User: The target is flavin reductase: MDIPPAAAALRTVLGEFVTGVTVLTVGGPLPHGMTANSFTSVSLDPPLVLLCVSRDSLMSACLADADGFGISVLAAGQEHLARHFADRRRQPGHAQFTSVGWSPGERTGAPLLHGALAWLECRPWRCHDGGDHVIVVGRLVAARTAADSDALIFRRGRFDRYGNPRPAAGRRHIQPLLKEAQ

The starting minibinder is: MKEILIGVLEVNLKVLEAEYAKTGSKNDERYVEFTRKVIEFLKNGELDKAIELKDKVLSNDDPELEEFKKYVRVQMAMVYTMLSGKFDSSLDDN

Here is the predicted structure of the unmutated complex.
């Protein structure tokens, strides 16, 4: 007999899996943004990524008609943006962005958040049934790294930072081996 | 709640009016006109008329209206979301 745990207990267990943090955006005459930690790369050829979005969300409605969407990968200093676009009381539409630094993505028009580690732009590829969520697969049409800073991470329902440790003073090691593989 | 919703729509309307002034496009004009009517209906307590207007637009098969229909669907989804008090996030969505 397979009875799933209560949702709160399941969420606690799933929270042990650390993730980065993204903001998913749709542009156009009525833009929307939503914090998501369900981002995953899927394929390099074709170049595919996915996110999971609640079927009941406004973002799900925005994506249903969108010709493209953006993904901003958040830096450690951007916890305030992660909280803003996760706040269930945030005002929708252009009001969401009035105090946020952003530029429209060149391929999609989607808001790309200033200071992010990376920006991705997608065309919709496919959607799949994910139970109470939709699995949204996007085909990348633009991708670049941007700010060089620590990543924002999410674990156990809490934000934290991840970054490479600075080399200790006085140590001398040859660091990168991967340059030769190219 | 209704006053907060109207305030949000008025912020959106300002941006749409600026874009229409810049482009002169028929779709920008349609976005402005629909949003103004929704605000007027909400100020008068006439949500049912906003829903009727939405249904009339969505039932029109003119292919020139396809982008406008997308706007109408998302705009009305925003109205329903704010009136219900539900808003989305995937962090603790379950």
């Amino acid at each position: 007999m397979d009875i799933p745990p209560a949702a709160a207990a399941l969420r606690t267990v799933l929270g042990e899996f650390v993730t980065g943090v993204t903001v998913l955006t749709v542009g156009g005459p009525l833009p929307h943004g939503m914090t998501a930690n369900s981002f995953t790369s899927v394929s390099l050829d074709p170049p595919l990524v996915l996110l999971c979005v609640s079927r009941d969300s406004l973002m799900s409605a925005c994506l249903a008609d969108a010709d493209g969407f953006g993904i901003s990968v958040l830096a450690a200093g951007q916890e305030h943006l992660a909280r803003h676009f996760a706040d269930r009381r945030r005002q929708p539409g252009h009001a969401q962005f009035t105090s946020v630094g952003w530029s429209p993505g060149e391929r999609t028009g989607a808001p790309l958040l200033h200071g992010a580690l990376a920006w991705l732009e997608c065309r919709p590829w496919r959607c799949h049934d994910g139970g109470d969520h939709v699995i949204v697969v996007g085909r990348l049409v633009a991708a670049r790294t941007a700010a060089d800073s620590d990543a924002l991470i999410f674990r156990r329902g809490r934000f934290d930072r991840y970054g490479n440790p600075r080399p200790a003073a006085g140590r001398r090691h040859i660091q990168p081996l991967l340059k030769e593989a190219q | 709640m209704k006053e907060i919703l109207i305030g949000v729509l008025e912020v959106n309307l300002k941006v749409l009016e600026a874009e229409y002034a810049k482009t002169g496009s028929k779709n920008d004009e349609r976005y402005v006109e629909f949003t103004r009517k929704v605000i007027e209906f909400l100020k008068n307590g006439e949500l049912d008329k906003a829903i009727e207007l939405k249904d009339k637009v969505l039932s029109n098969d003119d292919p020139e209206l396809e982008e406008f229909k997308k706007y109408v669907r998302v705009q009305m989804a925003m109205v329903y979301t704010m009136l219900s008090g539900k808003f989305d996030s995937s962090l603790d969505d379950n």

All structures and binding outcomes here are predicted from modelled complexes, not measured.

What do V11M and F87N do to the binder?

Model: Binder Val11 rests against target Ala95, and Phe87, in the tail loop, against target His32, Leu58, Arg88, Arg90 and Pro92. The variant ranks about the same, so the start remains the baseline. Met11 still meets Ala95, while Asn87 forms backbone hydrogen bonds with both arginines, perhaps offsetting the lost ring.

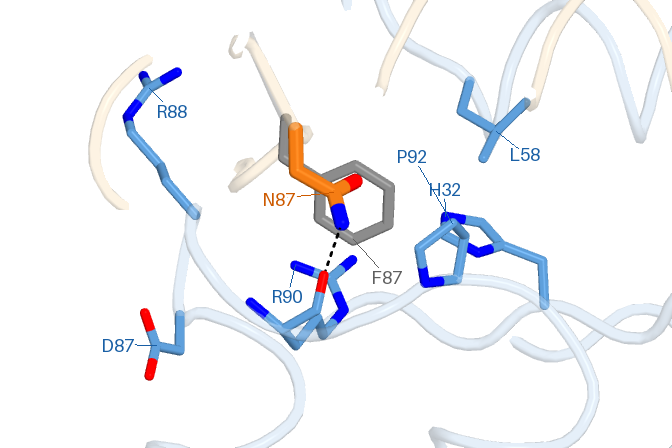
F87N, with the old side chain gray, the new one orange, and target residues including His32, Arg88 and Arg90 blue. Dashes in these pictures mark polar contacts in a single prediction; the discussion ignores those that don't recur across predictions.

User: What about N12Y with Y71L?

Model: Asn12 in binder helix 1 hydrogen-bonds to the target's His94 backbone, and Tyr71 in helix 4 lies against target Pro29 and Leu30. This pair ranks far worse. No reliable pose emerges, so contacts cannot show which mutation is responsible.

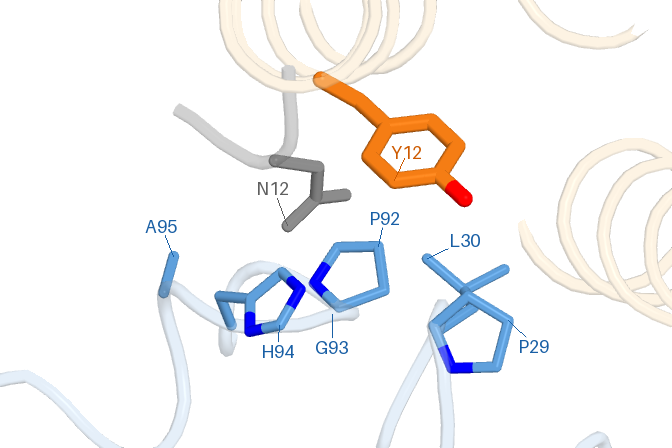
N12Y near target Gly93, His94 and Ala95.

User: And E64A with S89G?

Model: Binder Glu64 in helix 4 has no lasting target contact, and Ser89 in the tail grazes target Met34 and Arg88. The ranking hardly moves. Gly89 brushes target Ala86, Arg88 and Arg90, and gains and losses elsewhere in the tail may cancel.

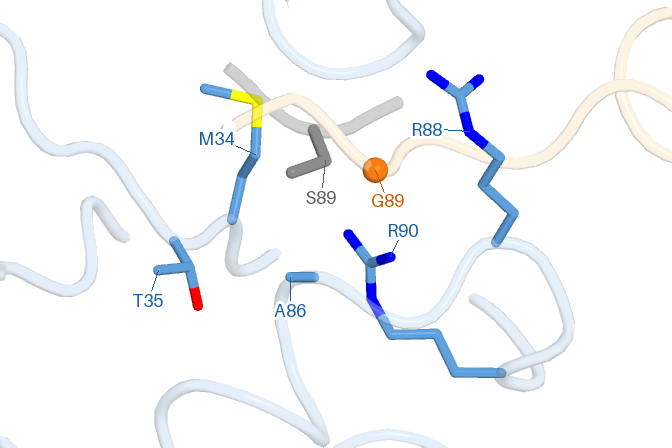
S89G near target Met34, Ala86 and Arg88.

User: What if Y71F and F87Y swap the aromatics?

Model: Binder Tyr71 touches target Pro29 and Leu30, and Phe87 the patch around target His32, Leu58 and Arg88. The modelled interaction is essentially unchanged. Phe71 keeps both partners, suggesting the hydroxyl is dispensable, while Tyr87 lies against only target Arg88 and Arg89.

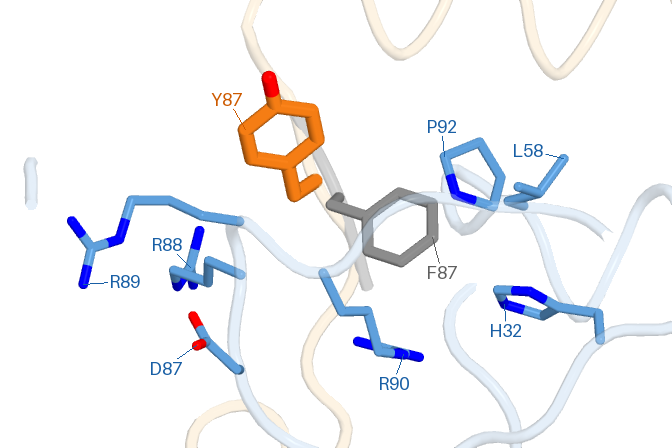
F87Y with target His32, Arg88 and Arg89.

User: How does F87G fare alone?

Model: It removes the binder's ring from that same patch. The variant ranks better and becomes the baseline. Gly87 only skims target Arg88, but binder Asp88 gains a backbone-to-backbone hydrogen bond with that arginine, and binder Ser89 reaches target Ser57. Glycine may let the loop settle differently.

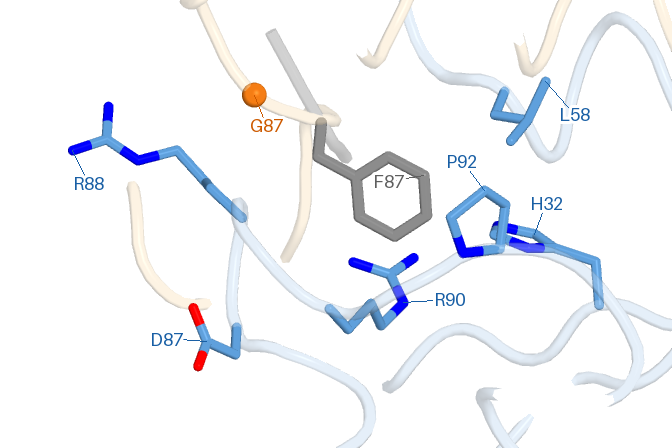
F87G with target His32, Leu58 and Arg88.

User: What happens with N12Y and V15L?

Model: Both helix 1 residues touch target His94, with Asn12 also bonding to its backbone and meeting target Gly93. The modelled interaction gets far weaker, and the binder cannot be placed reliably. Both variants containing Tyr12 behave this way, hinting that the ring is too bulky, though neither isolates it.

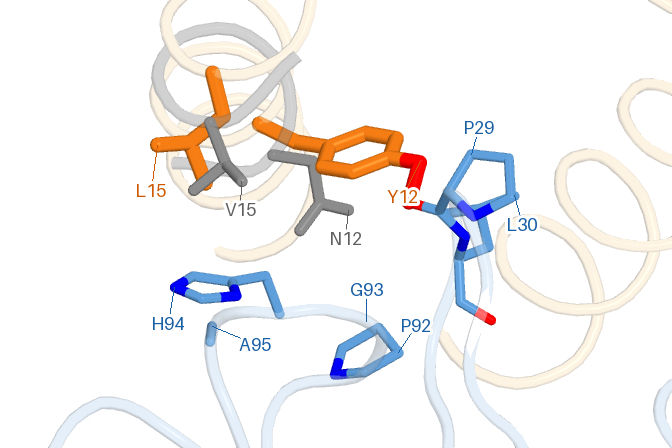
N12Y and V15L near target Gly93 and His94.

User: And Y31W with D93F?

Model: Tyr31 in binder helix 2 leans on target Pro29, and Asp93 in the tail forms a salt bridge with target Arg88. The pair ranks worse. Trp31 retains Pro29, but Phe93 merely grazes target Arg11 and Asn37. The lost charge pair is a plausible cause, although the tryptophan could contribute.

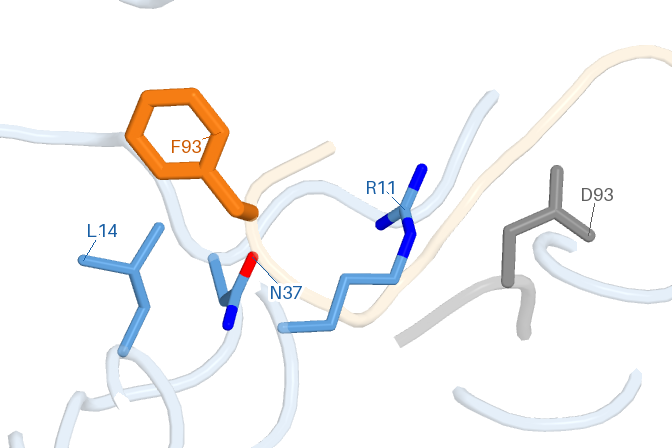
D93F near target Arg11 and Asn37, with the old binder laid onto the new pose.

User: What does R73H do?

Model: Arg73 in binder helix 4 makes a salt bridge with target Asp65. Replacing it weakens the modelled interaction. His73 just brushes target Ala61, and being shorter and mostly neutral, it probably cannot stand in for arginine.

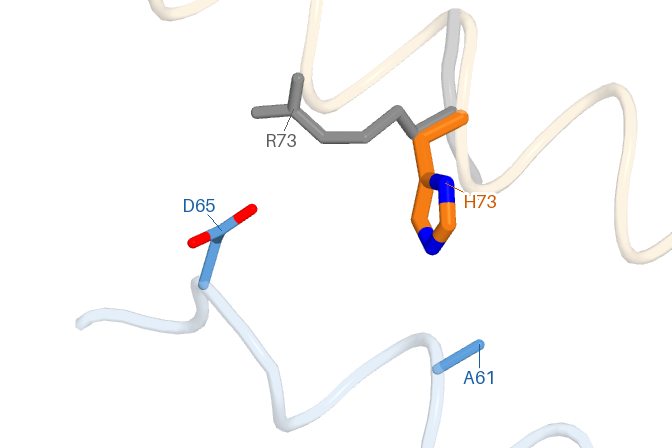
R73H with target Ala61 and Asp65.

User: How about D88Y?

Model: Binder Asp88 hydrogen-bonds to target His32 and the backbones of Leu58 and Arg88, and pairs with the charge of Arg90. The variant ranks worse. Tyr88 lies against target His32, Leu58 and Pro92 but keeps only the Arg88 backbone bond, so packing seems a poor substitute for these polar links.

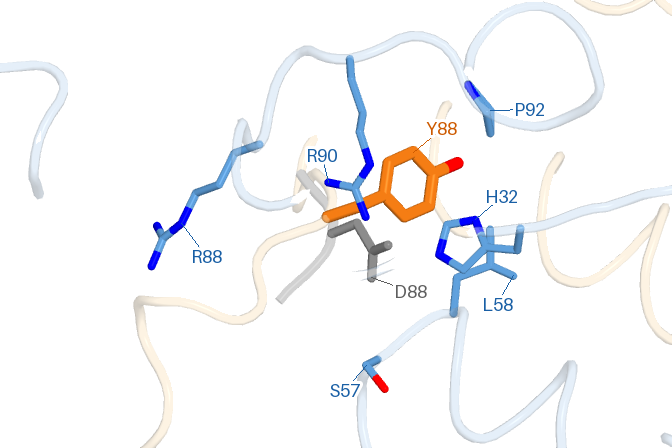
D88Y among target His32, Leu58, Arg88 and Arg90.

User: Does E3K change anything?

Model: Glu3 in binder helix 1 makes no persistent target contact. The ranking stays about level. Lys3 makes none either, which likely explains why reversing the charge matters so little.

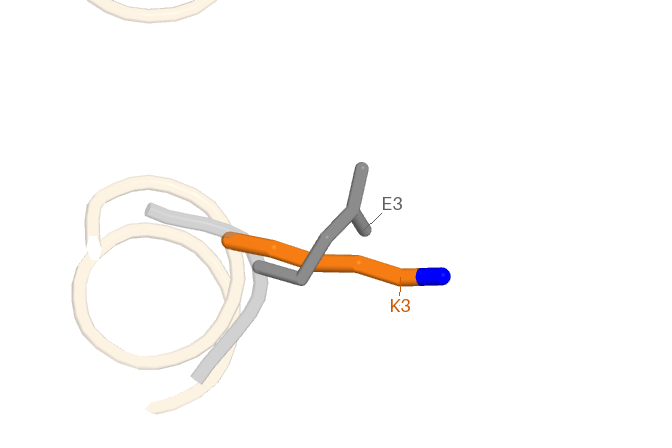
E3K, with no target residue close enough to draw.

User: What about N12D with S89G?

Model: Binder Asn12 meets target Gly93 and His94, while Ser89 now hydrogen-bonds to target Asp56 and touches Ser57. The modelled interaction gets stronger, and both mutations join the baseline. Asp12 preserves the His94 backbone bond. Gly89 makes only glancing contacts, but binder Asp88 and Ser90 gain backbone hydrogen bonds with target Arg90 and Thr35, respectively. A more pliable tail may help, though neither mutation can take sole credit.

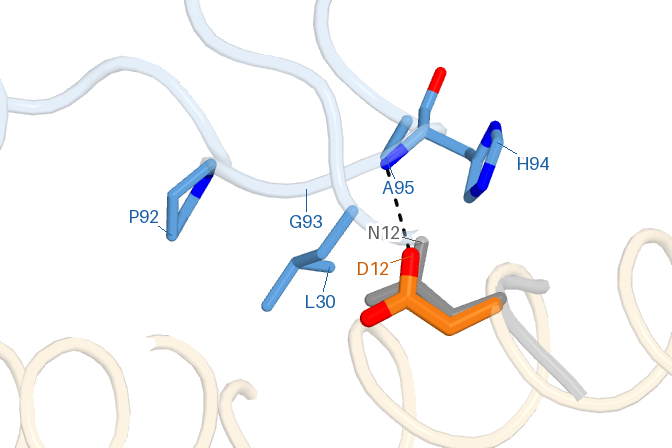
N12D near target Gly93, His94 and Ala95.

User: And S84P?

Model: Ser84, late in binder helix 4, has no stable partner on the target. This one ranks worse. Pro84 has none either, and the tail's new bonds to target Arg90 and Thr35 disappear. Proline lacks the backbone NH that helices use, so it may distort the helix end and displace the tail.

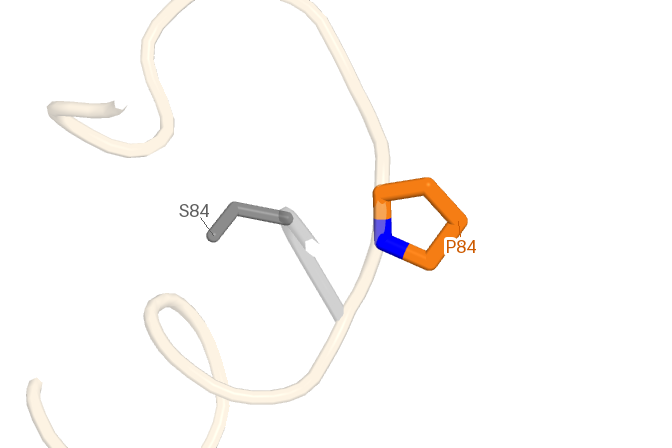
S84P, with no target residue within drawing range.

User: What comes of V11F?

Model: Binder Val11 sits against target His94 and Ala95. There is no appreciable change in rank. Phe11 keeps both and adds target Thr98, so the site appears to accept bulk without rewarding it.

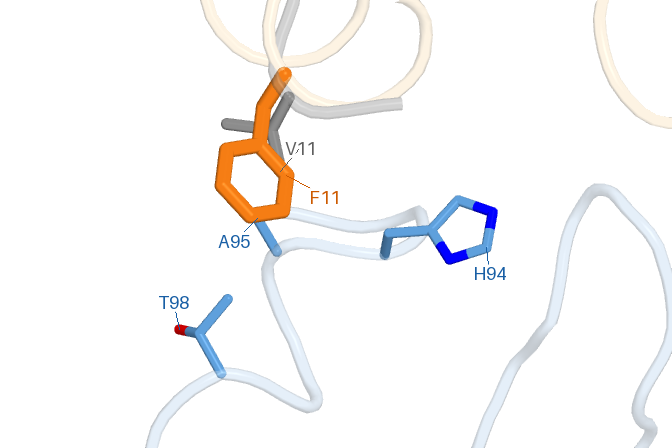
V11F with target His94, Ala95 and Thr98.

User: How do V15A and V74M compare?

Model: Binder Val15 touches target His94, and Val74 in helix 4 touches target Leu30 and Cys62. The variant roughly ties with the baseline. Ala15 still reaches His94, Met74 keeps only Cys62, and binder Asp12 trades packing against His94 for another hydrogen bond to it. These shifts may balance out.

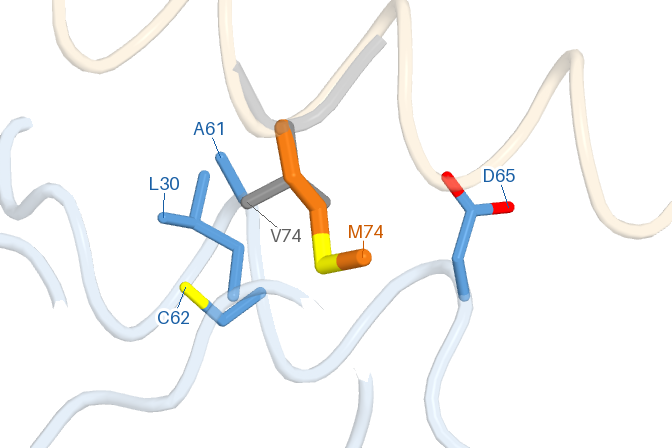
V74M near target Leu30 and Cys62.

User: What about L16W with G87Y?

Model: Leu16 in binder helix 1 rests on target Pro29, and Gly87 skims target Arg88. Together the mutations make the modelled interaction far weaker. Trp16 hydrogen-bonds to the Pro29 backbone and reaches target His94, while Tyr87 lies along target Arg88, Arg89 and Arg90. The added contacts do not explain the drop.

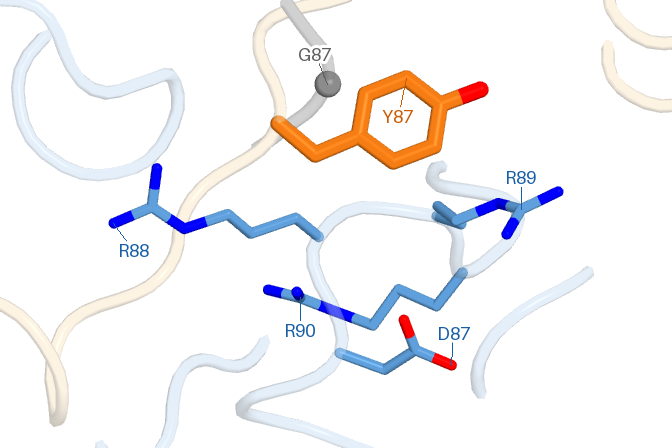
G87Y beside target Arg88, Arg89 and Arg90.

User: And V8G with G87F?

Model: Val8 in binder helix 1 sits against target Gln91 and Pro92, and Gly87 again skims target Arg88. The pair ranks better and becomes the baseline. Gly8 scarcely reaches those partners, while binder Ile4 now meets Gln91. Phe87 covers target His32, Leu58, Arg88, Arg90 and Pro92, and its backbone bonds to Arg88. Since removing this ring helps in the starting design, its value may depend on the surrounding sequence, or the gain may come from V8G.

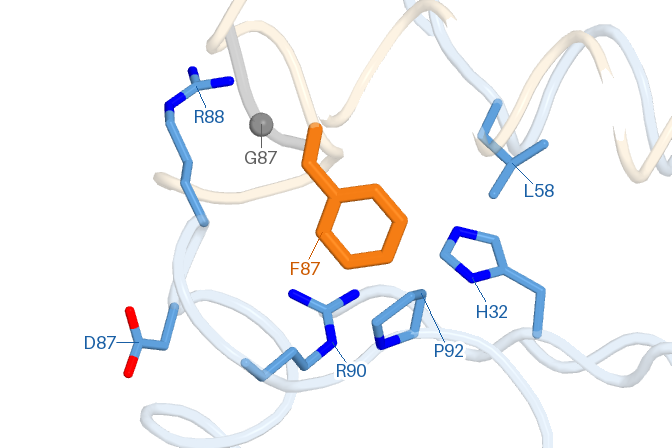
G87F among target His32, Leu58, Arg88, Arg90 and Pro92.

User: Which design is best overall?

Model: That baseline, which differs from the start by V8G, N12D and S89G, with Phe87 restored. It ranks far better than the start, and its interface is predicted with confidence: MKEILIGGLEVDLKVLEAEYAKTGSKNDERYVEFTRKVIEFLKNGELDKAIELKDKVLSNDDPELEEFKKYVRVQMAMVYTMLSGKFDGSLDDN

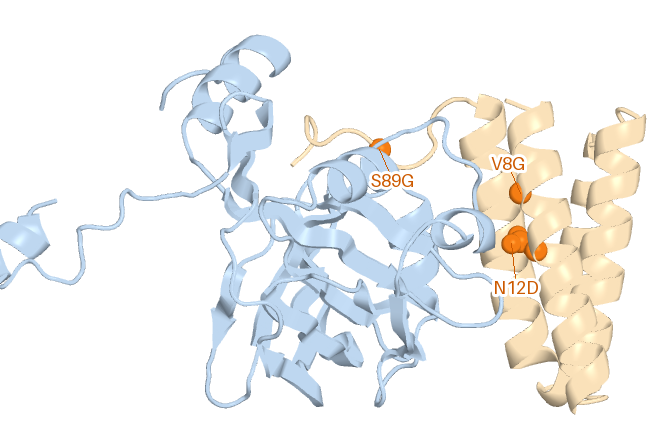
The whole final complex, with the target pale blue, the binder pale orange and side chains that differ from the start as orange spheres.

User: What does this target want from a binder?

Model: The predictions favor a largely hydrophobic helix 4 face, with Tyr71, Val74, Met78 and Met82 covering target Pro29, Leu30, Leu58, Cys62 and Pro92, and a positive Arg73 opposite target Asp65. On helix 1, they favor a compact polar residue at 12 that bonds to the target's His94 backbone, while positions 11 and 15 appear to tolerate some change in size.

In the tail, the preferred design uses Asp88 for hydrogen bonds around target His32, Leu91 against target Phe154 and Phe159, and Asp93 for salt bridges with target Arg11 and Arg88. Position 87 can be phenylalanine or glycine depending on context, and the glycines at 8 and 89 are supported only in combination with other mutations.

The predictions disfavor histidine at 73, proline at 84 and tyrosine at 88. Tyr12, Y31W with D93F, and L16W with G87Y also look best avoided, though that evidence comes from paired mutations. Extra contacts alone do not ensure a stronger modelled interaction.